Antibody Fv design against a DUF3263 domain-containing protein

The target is a DUF3263 domain-containing protein, or possibly one domain of it. The site is largely helical, taking in the N-terminus and several loop residues, and it mixes charged and hydrophobic side chains.

Target sequence: MLTDRDIHMLDFERRWWRDPSAKREAIRSEFGVSPVRYFQQLNNLISQPDALDYDPVLVRMLLRRRDG

Starting Fv: VH: EVQLQQSGTVLARPGASVKMSCEASGYTNTYHIIHWVKQRPGQGLEWIGAILRRGGASSYIQKFKGKAKLTAVTSTTSVYMELSSLTNEDSAVYYCTLINFPRGSEYWGQGTLVTVSA VL: EIVLTQSPVTLSVTPGDSVSLSCRASRDFGPYRHWFQQTSHESPRLLIKYGDILQSGIPSRFSGSGSGTDFTLSINSVETEDFGMYFCQQRFHSPYTFGGGTKLEIK

A model of the two together, with the target as the first chain:
Amino acid sequence: MLTDRDIHMLDFERRWWRDPSAKREAIRSEFGVSPVRYFQQLNNLISQPDALDYDPVLVRMLLRRRDG
Amino acid sequence: EVQLQQSGTVLARPGASVKMSCEASGYTNTYHIIHWVKQRPGQGLEWIGAILRRGGASSYIQKFKGKAKLTAVTSTTSVYMELSSLTNEDSAVYYCTLINFPRGSEYWGQGTLVTVSA
Amino acid sequence: EIVLTQSPVTLSVTPGDSVSLSCRASRDFGPYRHWFQQTSHESPRLLIKYGDILQSGIPSRFSGSGSGTDFTLSINSVETEDFGMYFCQQRFHSPYTFGGGTKLEIK
């Protein structure tokens, strides 16, 4: 089962981010970790079946970006 | 404003089952996790488990597997916890809680007192 | 499962004293440390998230610190309303776990 942090990360990725620098600053403030550590955690999360069940469209898009 | 309203005090006999409710109001969501926490009088907090309100996926700490069962009703914002095979060790206050994202604000219900006695 | 061990179990102080409450984790789980306060008959409330982020409405005399497996809740100049139970919690990896609590009581 996904944790509250897992759901927060997926909801965060669903938001429209115009500026990559703004996204990095938001990562630090909302998750308390560096962007590098955040993306490592996100990459592990989107590989889990529960993440796909939570938001198939988003997770398939994120997997495509990671692998392609 | 988010509020969690829990069902009232339960008096039960050993061996019985009890089902209690937690109703969330005042928040917009697509998916939220409701957590359940046990507290015996004068003792600490124990995490029981959690349920994803939409779809009903649940997770439990090992101690409460088979003791507690979490369910959700898709037509309402209510979730339920059922405790089975009650013993004196189950006498406690039971809280439901949620975190409302993206701000991470945390909300707790007022608690449901369960008393198990012969 | 991540085990959280709080110390001391009980801390007896006079209002105006400054105190530190300790929480030790069985393994490092990063900055995902939370502190809760519970004063009599009420639901616990979140004081600090992510080790050092003070929640809205919580007095500035509360602060959090620490790294690795050891983290601390500090109260600068304890007030009478602060007496009660304090719990650390991790919410990074399921199952979520709480420490056993520290009782802050008047001497």

Residues are numbered sequentially along each chain, not by an antibody scheme. All structures and outcomes come from comparing computed models of the complex, and none is measured. Each variant is made from the best design so far, the incumbent, and compared with it.

Heavy-chain P102D seems to diminish predicted affinity and is dropped. The proline, in CDR-H3, only grazes target H8, R15 and E30, and the aspartate variant cannot be placed reliably. With so little contact at stake, the cost may lie in losing the ring that restrains the loop.

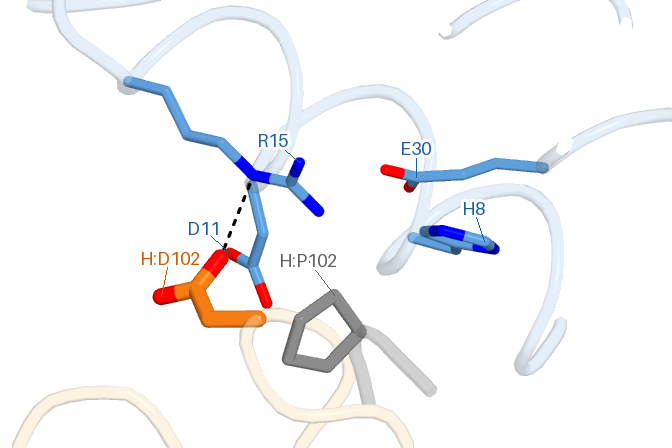
Heavy-chain P102D near target H8, D11, R15 and E30, with the old side chain gray, the new one orange and target residues blue. Here and below, any dashes link polar atoms that lie close in one sampled model; the text goes by what most predictions agree on, which may be fewer bonds.

Here light-chain Y96T keeps modelled binding about steady, and the incumbent stays. The CDR-L3 tyrosine lies against target T3 and D4 and hydrogen-bonds to the side chain and backbone of D4. Threonine makes no lasting contact, but light-chain R91 gains a salt bridge to target D4, which may compensate.

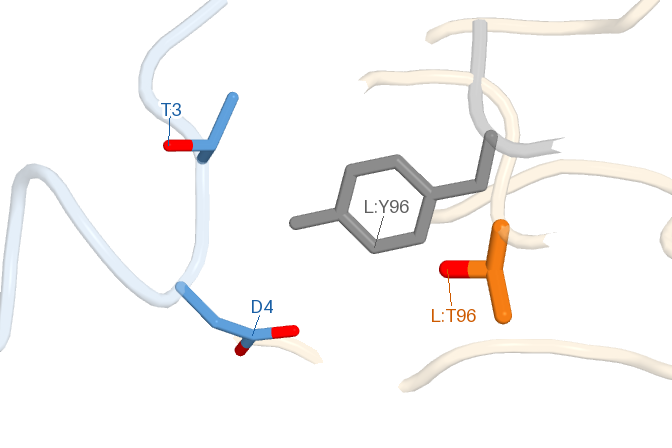
Light-chain Y96T beside target T3 and D4.

If light-chain Y32K is made, the binder is expected to bind far worse, so the tyrosine stays. This CDR-L1 residue rests against target R5 and hydrogen-bonds to it and to target Q41. Lysine yields no dependable model of the complex, plausibly because the ring is lost and a positive charge arrives beside an arginine.

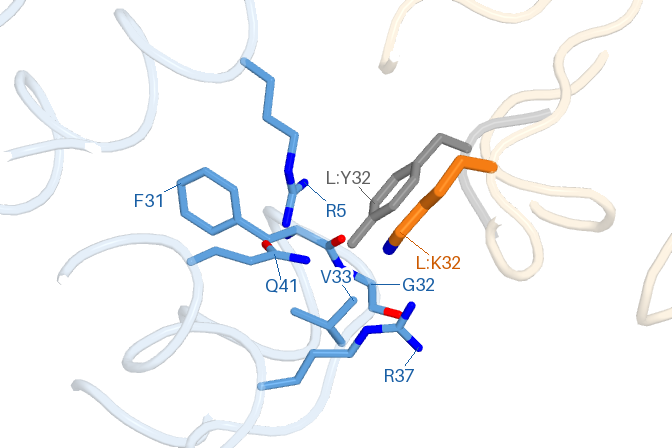
Light-chain Y32K laid onto the incumbent's pose, near target R5, V33, R37 and Q41.

Light-chain S94Y seems to enhance predicted affinity, and this variant becomes the incumbent. The CDR-L3 serine scarcely reaches target T3, whereas tyrosine covers target M1, L2 and T3 and hydrogen-bonds to the L2 backbone. This broader hold on the N-terminus apparently outweighs the lost contact between heavy-chain S59 and target M1.

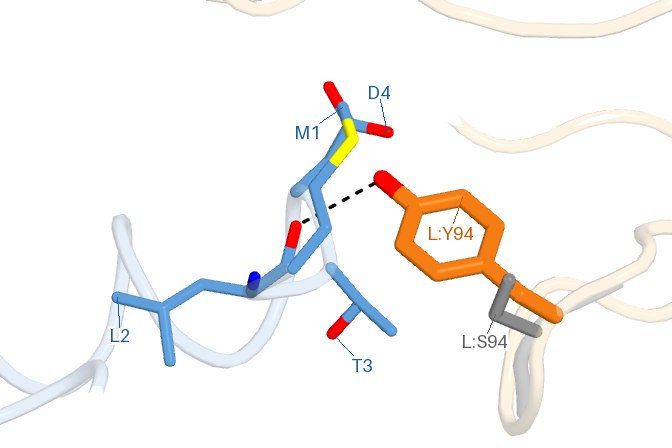
Light-chain S94Y with target M1, L2, T3 and D4.

Here light-chain Y32Q sharply lowers computed binding and is discarded. In the incumbent, the tyrosine sits against target R5 and V33 and hydrogen-bonds to R5 and Q41. With glutamine, the binding geometry is uncertain. Since neutral glutamine fares as poorly as lysine, the missing aromatic side chain is a likelier common cause than charge.

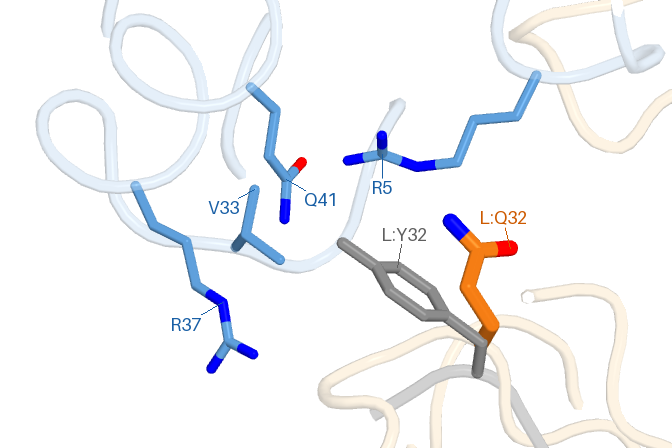
Light-chain Y32Q laid onto the incumbent's pose, near target R5, V33, R37 and Q41.

With light-chain Y94N, the binder is predicted to bind far worse, and the incumbent stands. The tyrosine's packing on target M1, L2 and T3 and its backbone hydrogen bond give way to an unreliable placement. Asparagine probably cannot span that surface, though size is an incomplete explanation, since the starting design has a smaller serine here.

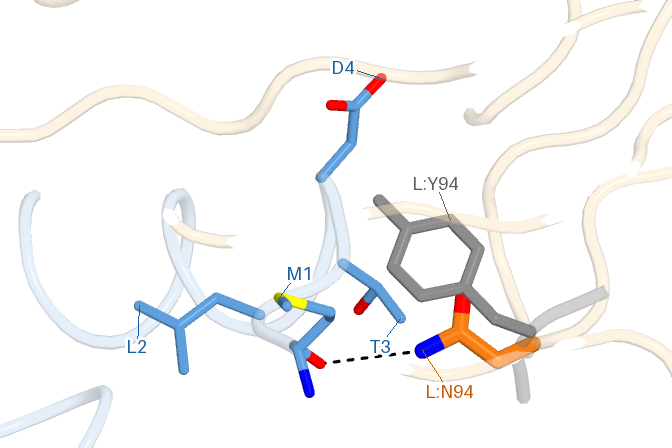
Light-chain Y94N with target M1, L2, T3 and D4.

Heavy-chain H35R seems to diminish modelled affinity greatly and is not kept. The CDR-H1 histidine touches target D4 and hydrogen-bonds to it, while the arginine variant has no trustworthy pose. Arginine complements aspartate in charge, but it may be too long for a spot that other binder side chains already surround.

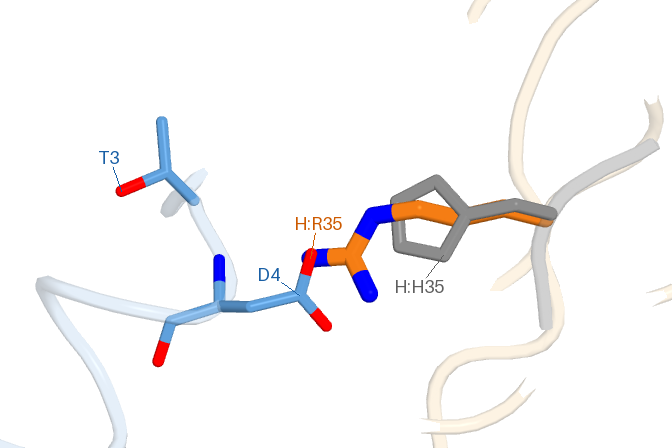
Heavy-chain H35R laid onto the incumbent's pose, beside target T3 and D4.

Here heavy-chain P102S lowers predicted binding, so proline remains. In this incumbent it leans on target R15, whereas serine only brushes target H8 and R15. Heavy-chain S59 regains its contact with target M1 without making up the difference. As with aspartate, a looser CDR-H3 is a possible cause.

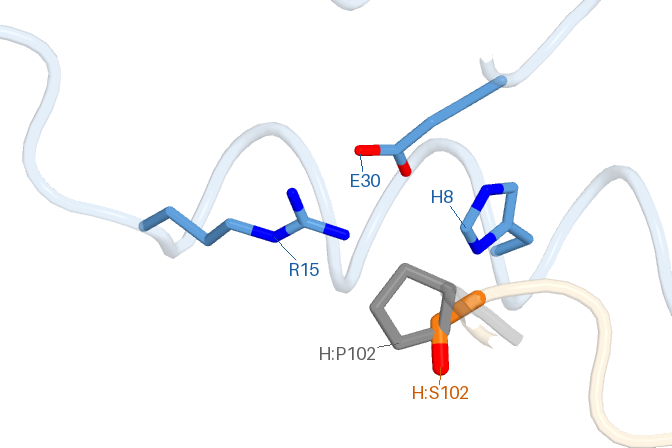
Heavy-chain P102S near target H8, R15 and E30.

If heavy-chain Y31R is made, the binder is expected to bind better, and the edit is carried forward. The CDR-H1 tyrosine has no stable target contact in the incumbent. Arginine settles against target Y54, although it also approaches the like charge of target R14. The new packing, perhaps helped by the nearby acidic target D55, appears to outweigh that repulsion.

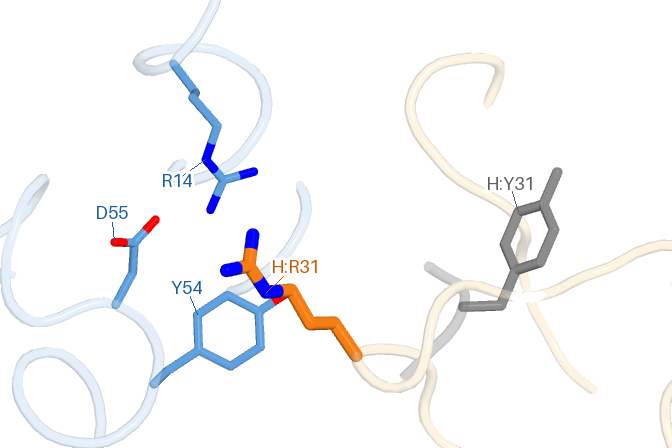
Heavy-chain Y31R near target R14, Y54 and D55, with the old binder laid onto the new pose.

Light-chain I53L seems to leave predicted affinity intact and is not adopted. The CDR-L2 isoleucine skims target S29, and leucine skims target S29 and G32. Exchanging similar side chains at the rim presumably changes little.

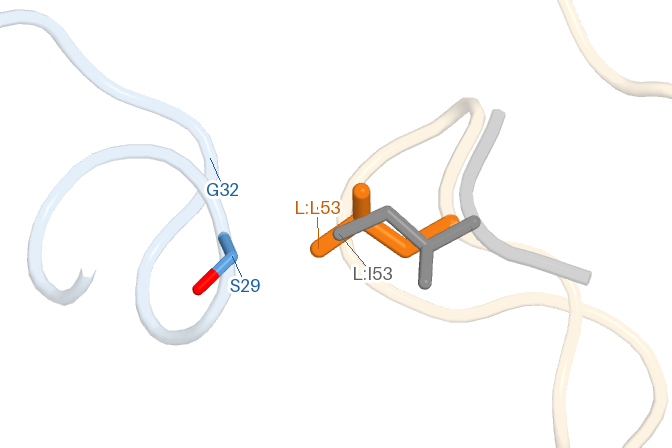
Light-chain I53L beside target S29 and G32.

Here heavy-chain S58T and G104Y, together with light-chain G30D, raise computed binding, and all three enter the incumbent. In CDR-L1, where glycine has no steady partner, D30 forms a salt bridge with target R37 and a hydrogen bond with target Q41. In CDR-H2, T58 only grazes target M1, as serine does, and in CDR-H3, Y104 adds a faint contact with target H8.

Elsewhere, heavy-chain F101 reaches target I7, and light-chain Y50 gains packing against target R5 and a hydrogen bond to target H8. Light-chain Y32 gives up its bond to target Q41. The new charge pair is an appealing explanation, but no edit is tested alone, so the credit belongs to the set.

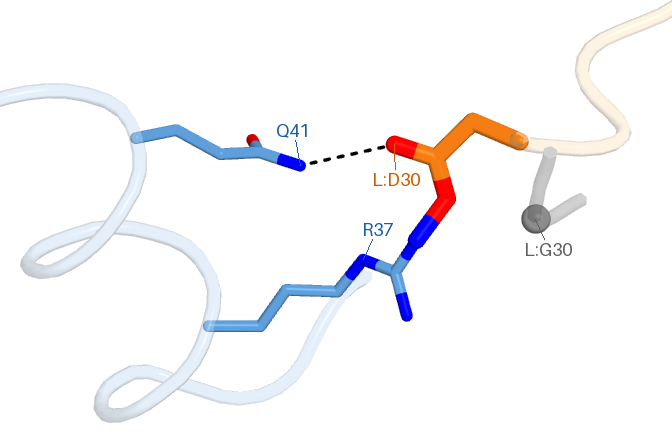
Light-chain G30D with target R37 and Q41.

If heavy-chain A57Q and I99T are combined with light-chain R91A, predicted binding is far worse, and the set is dropped. In CDR-H2, Q57 lies more closely against target M1 than alanine does, and heavy-chain S59 also meets M1. In CDR-H3, however, T99 largely loses the isoleucine's packing on target D4, and in CDR-L3, A91 loses a slight contact with target T3. Heavy-chain F101 also parts from target I7, and light-chain Y50 from target H8, suggesting a looser fit along that helix.

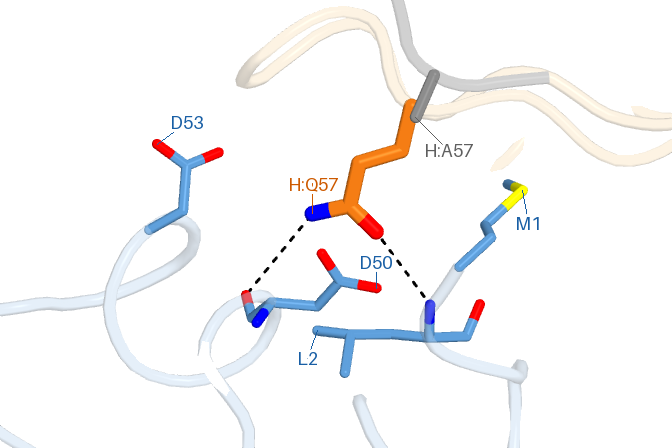
Heavy-chain A57Q near target M1, L2, D50 and D53.

Heavy-chain A57Q alone seems to leave modelled affinity intact, and the incumbent is unchanged. Where alanine hardly meets target M1, glutamine packs against it and hydrogen-bonds to target D50, while light-chain I53 gains contact with target E30 and F31. These additions bring no clear benefit. The previous variant's loss therefore probably involves heavy-chain I99T, light-chain R91A or both.

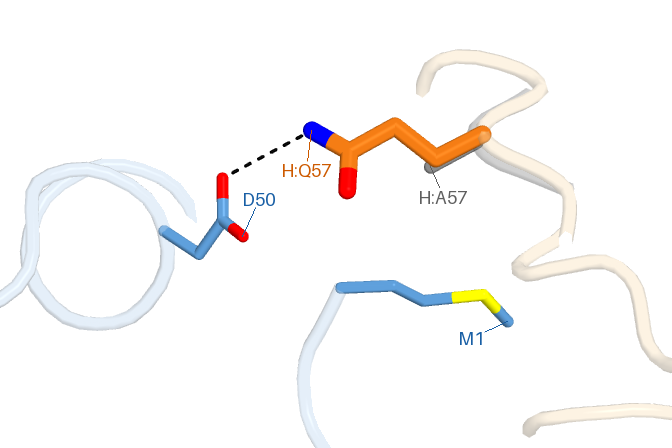
Heavy-chain A57Q with target M1 and D50.

Here light-chain I53L, now made on the newer incumbent, keeps predicted binding steady and is again left out. Isoleucine lightly touches target S29 through G32, while leucine rests more firmly on E30 and F31. Heavy-chain R31 gains a backbone hydrogen bond with target Y54, but light-chain Y32 loses its packing on target R5, so the changes may cancel.

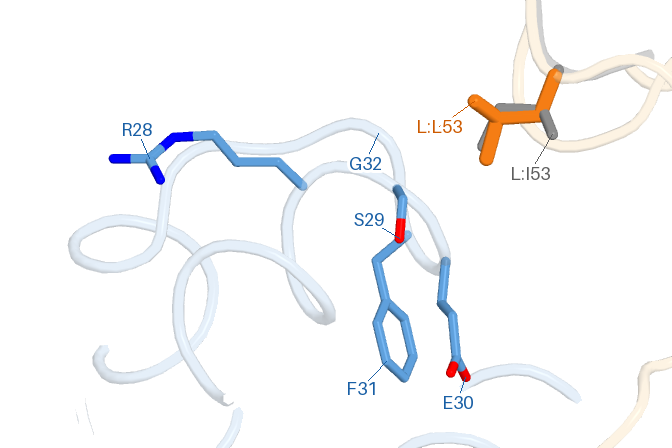
Light-chain I53L alongside target R28 through G32.

If heavy-chain S59N and F101S are made with light-chain Y50F, the binder is expected to bind far worse, and none is kept. In CDR-H3, F101 spans target D4, I7, H8 and D11, whereas serine only contacts H8 and hydrogen-bonds to D11. In CDR-L2, F50 keeps target E30 and F31 and adds G32, but loses the tyrosine's packing on R5 and H8 and its hydrogen bond to H8. Position 59, in CDR-H2, stays marginal to target M1.

Heavy-chain Y104 now lies against target H8, and light-chain Y32 recovers its bond to target Q41. Reduced aromatic cover of the helix probably outweighs these gains, although the edits' effects cannot be separated.

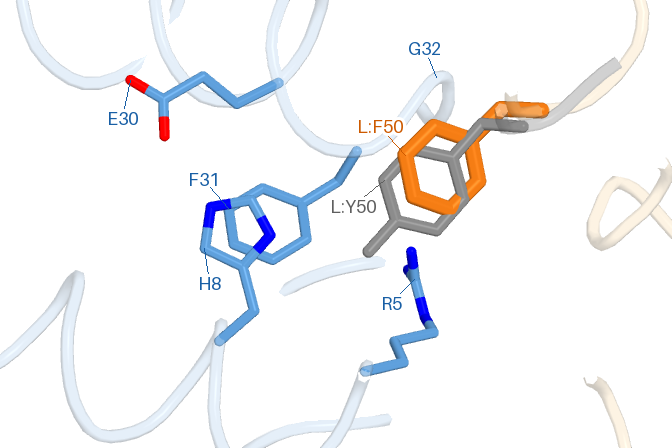
Light-chain Y50F with target R5, H8, E30, F31 and G32.

Heavy-chain G55N seems to leave computed affinity much as it is, so glycine stays. This CDR-H2 position goes from no regular contact to a hydrogen bond with target D53, and light-chain I53 closes on target E30 and F31. A peripheral hydrogen bond may do little more than replace one to water.

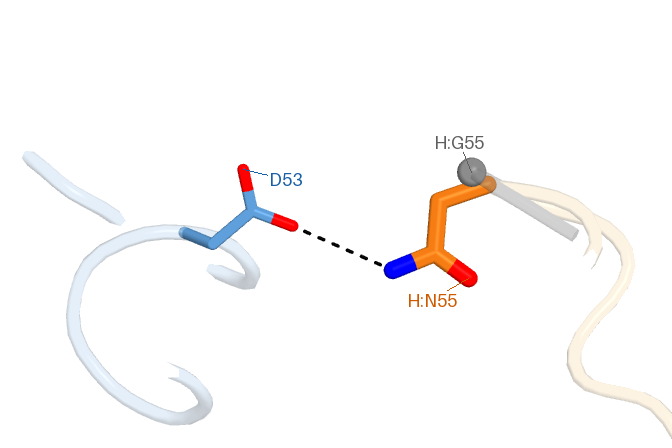
Heavy-chain G55N beside target D53.

Here heavy-chain P102A lowers predicted binding and is set aside. Proline's glancing contacts with target H8, R15 and E30 disappear. Heavy-chain Y104 gains contact with target E30, but light-chain Y32 loses its packing on target R5, and light-chain Y50 loses its hold on target H8. Aspartate, serine and alanine all fall short here, consistent with proline shaping the loop and its surroundings.

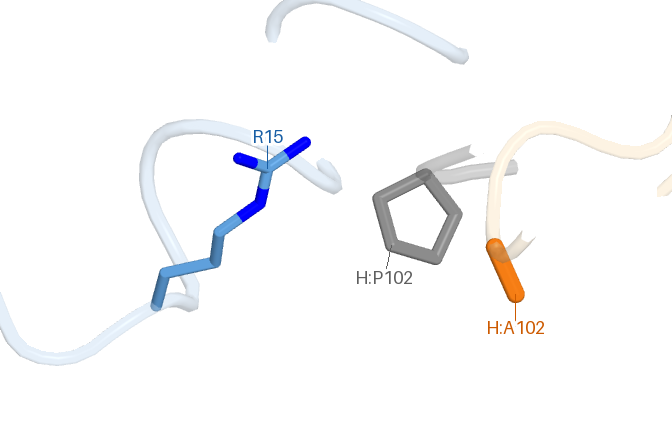
Heavy-chain P102A near target R15.

The best design overall carries heavy-chain Y31R, S58T and G104Y with light-chain G30D and S94Y. It is predicted to bind far better than the starting Fv, with moderate confidence in the modelled interface.

Final Fv: VH: EVQLQQSGTVLARPGASVKMSCEASGYTNTRHIIHWVKQRPGQGLEWIGAILRRGGATSYIQKFKGKAKLTAVTSTTSVYMELSSLTNEDSAVYYCTLINFPRYSEYWGQGTLVTVSA VL: EIVLTQSPVTLSVTPGDSVSLSCRASRDFDPYRHWFQQTSHESPRLLIKYGDILQSGIPSRFSGSGSGTDFTLSINSVETEDFGMYFCQQRFHYPYTFGGGTKLEIK

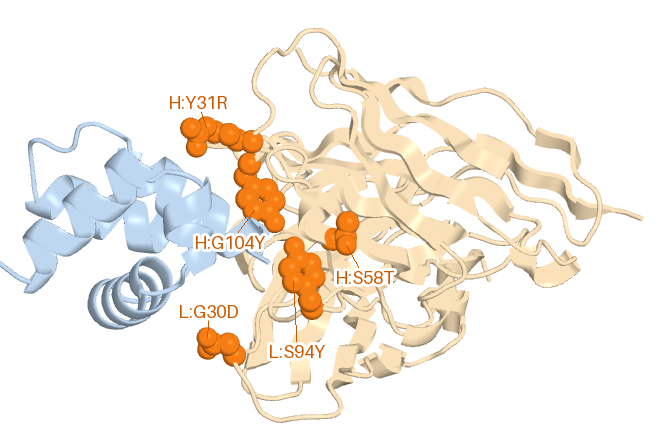
The final complex, with the target pale blue, the binder pale orange and side chains that differ from the start as orange spheres.

The predictions favor a binder that encloses target D4 and covers its helix with aromatic side chains. Heavy-chain H35 and light-chain Y96 hydrogen-bond to that aspartate, while hydrophobic heavy-chain I33, I99 and F101 pack around it. Tyrosines suit light-chain 32 against target R5, light-chain 50 against target H8, and light-chain 94 along the target's N-terminus. At the edges, the models favor arginine at heavy-chain 31, which in the final design meets target Y54 and forms a salt bridge with D55. They also favor the set of edits that places light-chain D30 opposite target R37.

The predictions argue against replacing light-chain Y32 or Y94 with non-aromatic polar residues, putting arginine at heavy-chain 35, or removing heavy-chain P102. Shrinking heavy-chain I99 or F101 also looks risky, though that evidence comes only from combined edits. Light-chain 96 tolerates threonine, and extra peripheral contacts from heavy-chain 55 and 57 or light-chain 53 bring no clear predicted gain.